# Shaping a Minibinder Against a DUF1090 Protein

The target is a DUF1090 family protein from Enterobacteriaceae. The site of interest spans helices and neighboring loops, with a mixture of charged, polar and nonpolar side chains.

Target sequence: MKRFLFILSTAFIFNTSFAAAPLPKDVQDFRNLAEECEHFAGEQDSDLDEQRQKELDASLQATCGKAVVQLKTLREKYKNDTALMKVINAYDF

Starting sequence of the 94-residue helical minibinder: SAIEGLARFALRLALEGDEAALGVLYVLLRHAKRRLGDSGEAVDEMMFASKKNEGVRRIVFEILRELSTTRDEERQLEIIRRYAEKVKEEEEAQ

Every structure and binding outcome here is a computed prediction, and none comes from a laboratory measurement. Each mutant is compared with the parent sequence, meaning the best design up to that point.

## The binder's first two helices and a loop

What happens on mutating leucine 6 to valine in the binder's first helix? The starting design has no reliable placement on the target, so Leu6 has no assignable partners. Computed binding goes down. The mutant is not reliably placed either, and contacts cannot explain the drop.

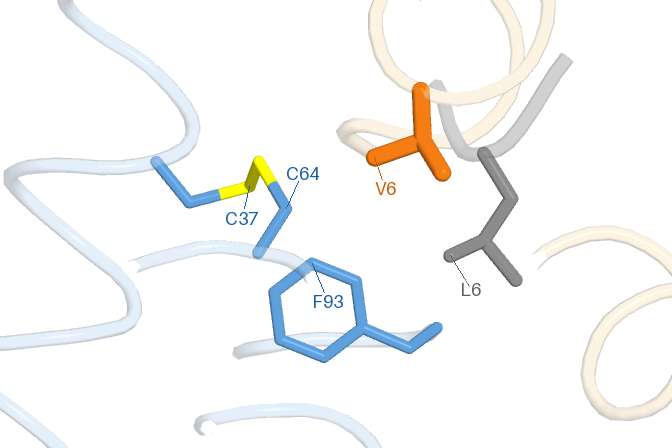
Leucine 6 to valine near target Cys37, Cys64 and Phe93, with the old side chain in gray, the new one in orange and target residues in blue. Only one of the repeated predictions is pictured each time, with dashes for its possible hydrogen bonds; a bond that most other predictions lack is treated as absent in the text.

How does the binder respond to a charge reversal in its second helix, glutamate 19 to lysine? With the partners of Glu19 likewise unknown, the mutation is predicted to diminish binding. The docking remains too uncertain to blame any particular charge pair.

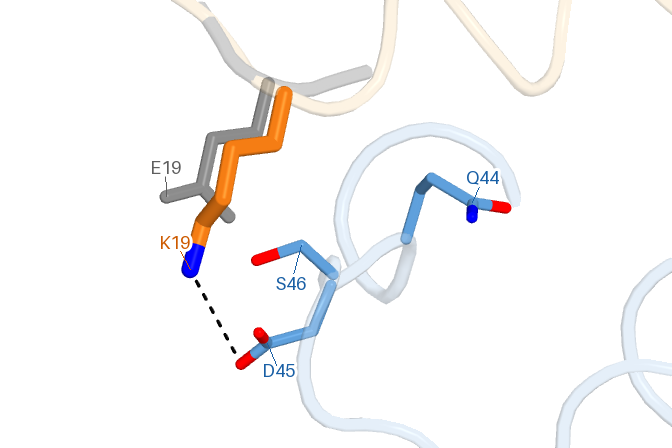
Glutamate 19 to lysine, with target Gln44, Asp45 and Ser46.

Does arginine 71 to serine, in a binder loop, make a difference? Arg71 has no dependable contacts at this stage, and computed binding stays about the same. The binder still lacks a settled position, and the starting design remains the parent sequence.

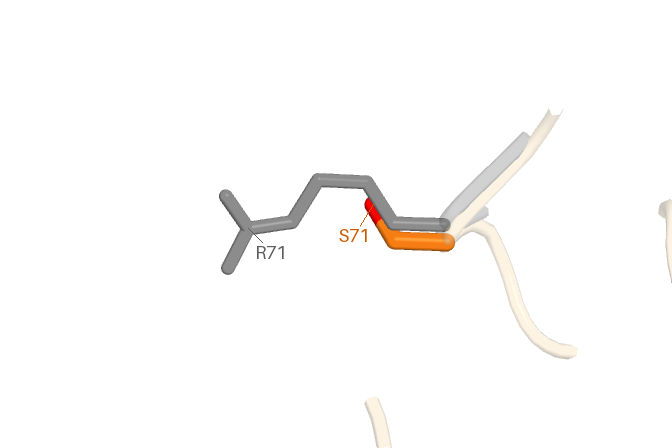
Arginine 71 to serine, with no target residue close enough to draw.

What follows from alanine 2 to arginine, at the start of the first helix, where Ala2 has no established partner? Computed binding goes up sharply, and this mutant becomes the parent sequence. The binder now takes a definite position, with Arg2 lying against target Gly42 and hydrogen bonding to its backbone. Glycine leaves the main chain accessible, so a long hydrogen bond donor plausibly finds an anchor there.

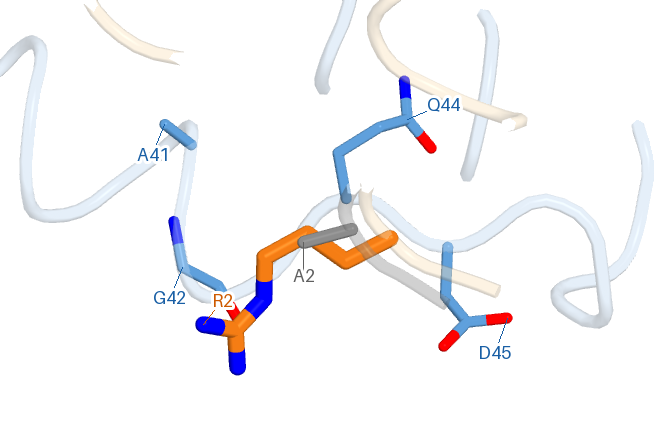
Alanine 2 to arginine, with target Ala41, Gly42, Gln44 and Asp45.

## The second and fourth helices

What is the effect of arginine 30 to isoleucine? From the binder's second helix, Arg30 forms a salt bridge with target Glu38 and a hydrogen bond to the backbone of target Asp92. The mutation is predicted to diminish binding greatly, and no trustworthy docking remains. An isoleucine side chain can make neither interaction, which suggests that this link between a target helix and loop helps hold the binder in place.

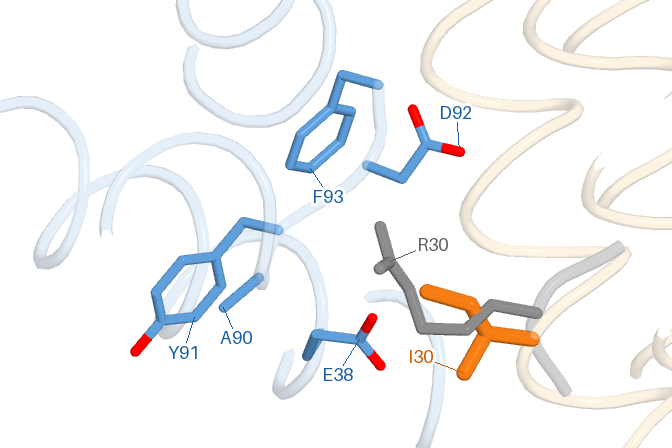
Arginine 30 to isoleucine, with target Glu38, Tyr91, Asp92 and Phe93.

What about isoleucine 63 to methionine, at a fourth-helix position that makes no lasting contact with the target? Computed binding goes up, and the mutation is carried forward. Met63 has no steady target partner either. Elsewhere, binder Tyr26 now rests against target Asp92 and binder Lys51 hydrogen bonds to that residue's backbone, while binder Leu6 loses touch with target Leu60. The benefit is probably indirect, perhaps through a small adjustment in how the binder's helices sit together.

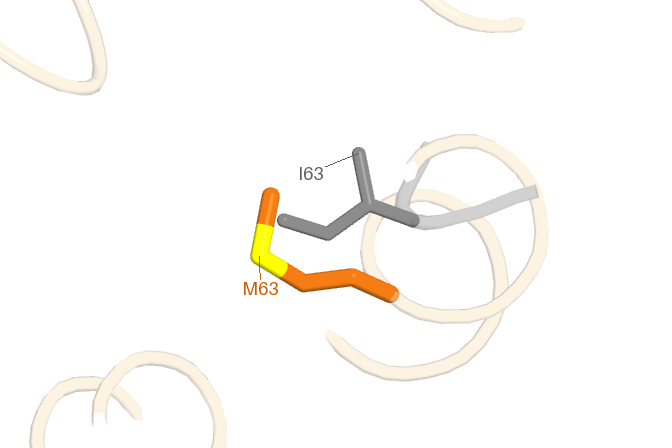
Isoleucine 63 to methionine, with no target residue in drawing range.

## The face of the first helix

How does leucine 6 to valine fare in this parent sequence, where binder Leu6 nestles against target Ala41 and Gln44? Computed binding falls steeply, and the binder loses its defined placement. Valine is shorter and branches next to the backbone, so it likely both reaches the target less well and suits the helix less well.

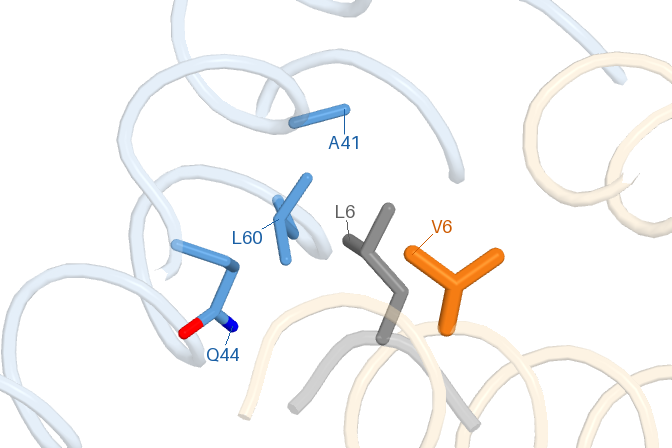
Leucine 6 to valine, with target Ala41, Gln44 and Leu60.

What does phenylalanine 9 to asparagine do? The ring of binder Phe9 lies across target Asp57, Leu60 and Gln61. Replacing it is predicted to diminish binding greatly. Asn9 keeps the Leu60 contact and hydrogen bonds to the backbone of target Ala41. Binder Arg12 and Leu13 pick up target Gln53 and Leu60, respectively, but binder Ser1 loses its hydrogen bonds to target Asp45 and Ser46, and binder Glu16 comes near the like-charged Asp57. Without the broad ring, the helix seems to settle less favorably.

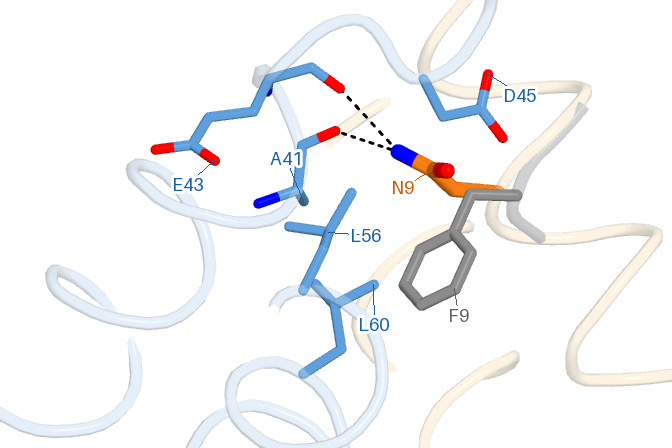
Phenylalanine 9 to asparagine, with target Ala41, Leu56 and Leu60.

Where does arginine 2 to isoleucine lead, given that binder Arg2 touches and hydrogen bonds to target Gly42? Computed binding goes down by a wide margin, leaving no dependable arrangement of the complex. Like the original alanine, isoleucine has no side-chain donor, which supports the idea that the bond to Gly42 matters.

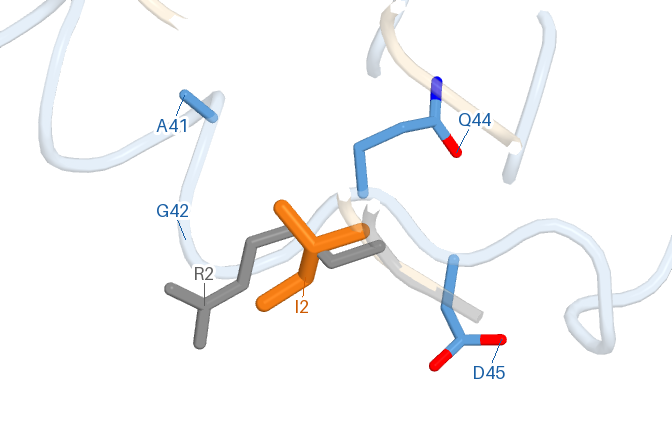
Arginine 2 to isoleucine, with target Ala41, Gly42, Gln44 and Asp45.

How does phenylalanine 9 to glutamine compare with the parent sequence, whose ring covers target Asp57, Leu60 and Gln61? Computed binding goes down. Gln9 touches Leu60 and hydrogen bonds to target Gln44 and Asp57, while binder Leu22 meets target Val68 and binder Met47 meets target Phe93. These additions may explain why glutamine costs less than asparagine, but they apparently cannot replace the ring.

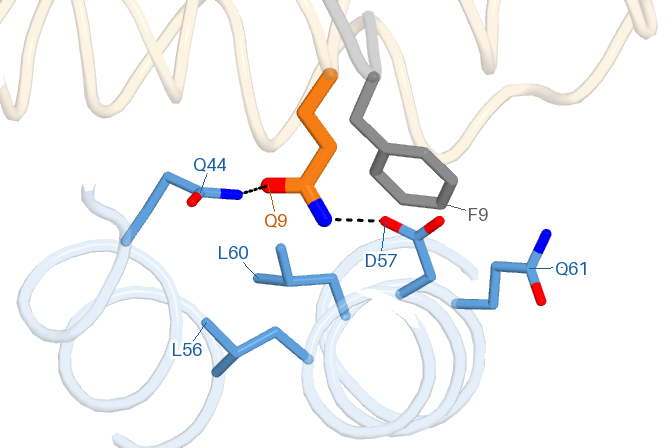
Phenylalanine 9 to glutamine, with target Gln44, Asp57, Leu60 and Gln61.

What results from arginine 2 to serine, which gives the partner of target Gly42 a small polar side chain? The mutation is predicted to diminish binding severely. Ser2 hydrogen bonds to the backbone of target Gln44 instead, and binder Leu6 regains target Leu60. A hydrogen bond to just any nearby backbone thus appears insufficient, and arginine's reach and fit against Gly42 probably count as well.

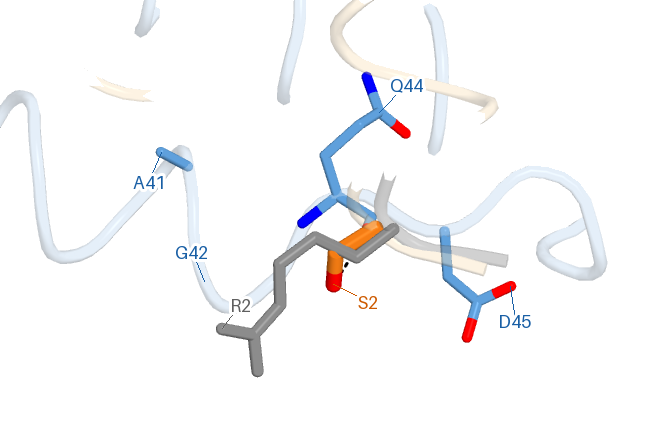
Arginine 2 to serine, with target Ala41, Gly42, Gln44 and Asp45.

## The target's C-terminal loop and helices

What comes of valine 27 to lysine? On the binder's second helix, Val27 sits against target Glu38 and Ala41. Computed binding goes down. Lys27 makes a salt bridge with Glu38, hydrogen bonds to the backbone of target Tyr91, and touches target Cys37, Glu38, Asp92 and Phe93. However, the Ala41 contact disappears, and binder Lys51 loses its salt bridge and hydrogen bond with Asp92. The long side chain seems to win its contacts at the expense of more valuable ones.

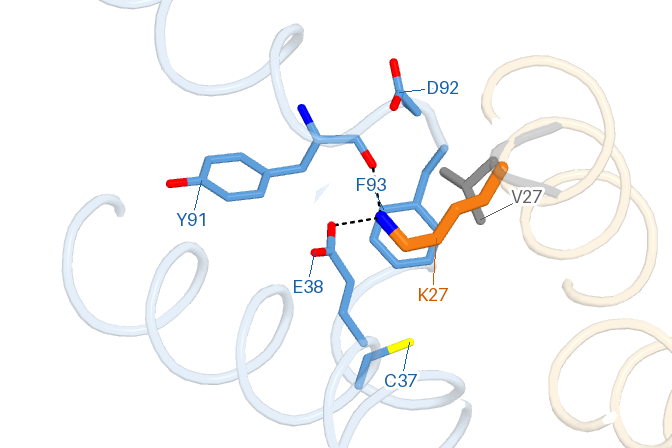
Valine 27 to lysine, with target Cys37, Glu38, Tyr91, Asp92 and Phe93.

Which way does lysine 51 to phenylalanine move the prediction? From the third helix, binder Lys51 forms a salt bridge with target Asp92 and hydrogen bonds to the backbones of Asp92 and Phe93, though it also lies near the positive target Arg75. Computed binding drops sharply, and the binder can no longer be placed with confidence. Its polar hold on the end of the target chain likely outweighs any repulsion from Arg75.

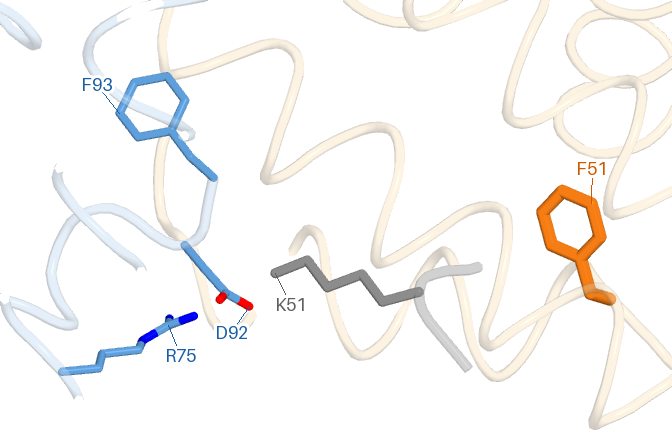
Lysine 51 to phenylalanine, with target Arg75, Asp92 and Phe93.

What happens with phenylalanine 9 to methionine, a nonpolar exchange at the binder position facing target Asp57, Leu60 and Gln61? It is predicted to diminish binding greatly. Met9 touches the same residues, so the contacts alone do not explain the loss. Taken with asparagine and glutamine, the result suggests that this surface prefers a flat, rigid ring and that hydrophobicity is not enough.

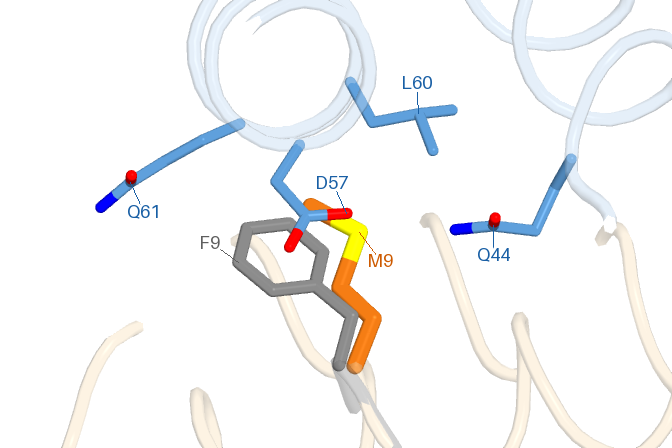
Phenylalanine 9 to methionine, with target Gln44, Asp57, Leu60 and Gln61.

How does phenylalanine 48 to arginine play out, at a third-helix position with no consistent target partner? The mutation is predicted to boost binding and joins the parent sequence. Arg48 makes no steady target contact either, although binder Tyr26 gains a hydrogen bond to the backbone of target Asp92. Extra positive charge may suit this acid-rich site, but no direct contact establishes that.

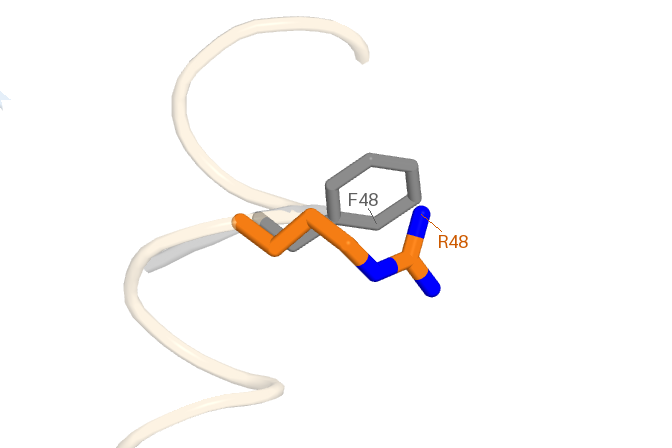
Phenylalanine 48 to arginine, with no target residue near enough to show.

## The face of the second helix

What is the consequence of valine 27 to serine? In the current parent sequence, binder Val27 fits against target Cys37, Glu38 and Ala41. Computed binding goes down steeply, and the binder shifts. Ser27 touches target Phe93 and forms a main-chain hydrogen bond with the backbone of target Asp92. Binder Ser1 trades its bonds to target Asp45 and Ser46 for bonds to Gly42 and Gln44, and binder Arg2 meets Glu38. Since lysine also loses ground here, a compact nonpolar side chain probably keeps the surfaces in register.

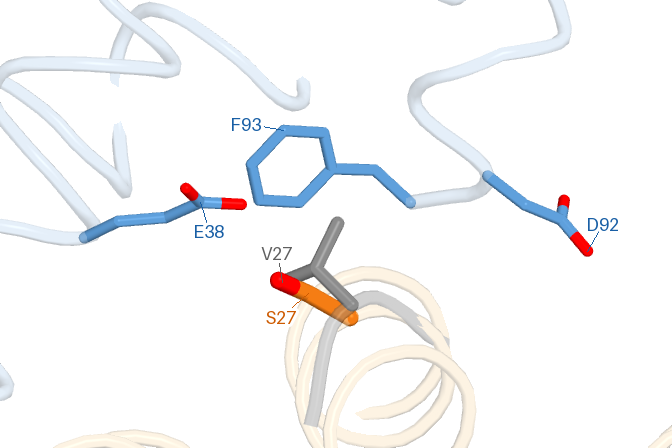
Valine 27 to serine, with target Glu38, Asp92 and Phe93.

What does leucine 22 to phenylalanine bring, where binder Leu22 only grazes target Val68? Computed binding goes up, and the mutation is kept. Phe22 also just brushes Val68, and binder Tyr26 loses its hydrogen bond to the backbone of target Asp92, so the contacts do not account for the gain.

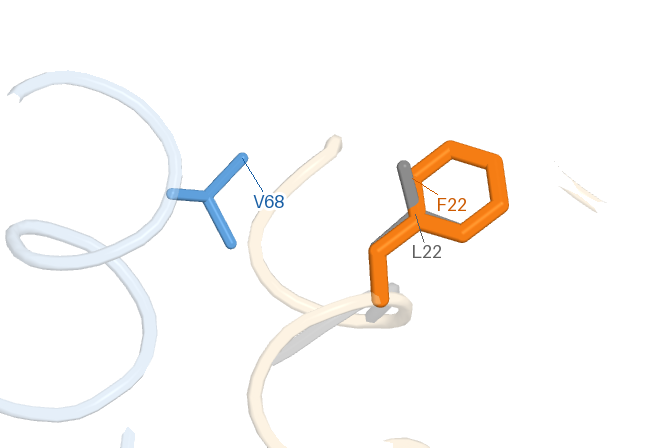
Leucine 22 to phenylalanine, with target Val68.

## The whole interface

The best design combines alanine 2 to arginine, leucine 22 to phenylalanine, phenylalanine 48 to arginine and isoleucine 63 to methionine. Its computed binding is far above that of the starting design, and its interface is predicted with confidence.

Final sequence: SRIEGLARFALRLALEGDEAAFGVLYVLLRHAKRRLGDSGEAVDEMMRASKKNEGVRRIVFEMLRELSTTRDEERQLEIIRRYAEKVKEEEEAQ

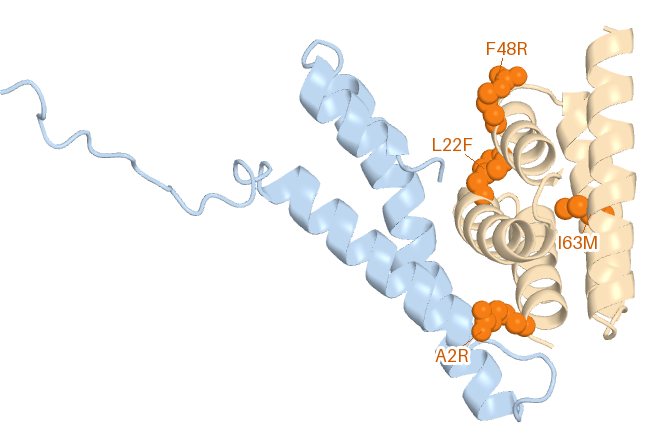
The final complex, with the target in pale blue, the binder in pale orange and the side chains that differ from the start as orange spheres.

Along the binder's first helix, the predictions favor arginine at position 2 to reach the backbone of target Gly42, leucine at 6 against target Ala41, Gln44 and Leu60, and phenylalanine at 9 across target Asp57, Leu60 and Gln61. On the second and third helices, they favor a compact valine at 27 against target Cys37, Glu38 and Ala41, together with positive side chains at 30 and 51 to pair with target Glu38 and Asp92. Phe22, Arg48 and Met63 are also preferred, for reasons that remain unclear.

Other contacts surround these positions in the final model. Binder Ser1 and Glu4 hold the target loop around Ser46, binder Asp18 hydrogen bonds to target Gln61, and binder Tyr26 and Met47 lie against the target's C-terminal loop. Binder Arg12, Glu19 and Arg71 form salt bridges with target Asp57, Lys72 and Asp47, respectively. None of these binder residues is mutated in a confidently docked parent sequence, so their individual worth is less certain.

The predictions argue against shortening Arg2 or Leu6, exchanging the ring of Phe9 for a polar or flexible chain, making position 27 polar or charged, and putting hydrophobic residues at 30 or 51. They favor preserving the fit of these anchors over adding contacts that displace them.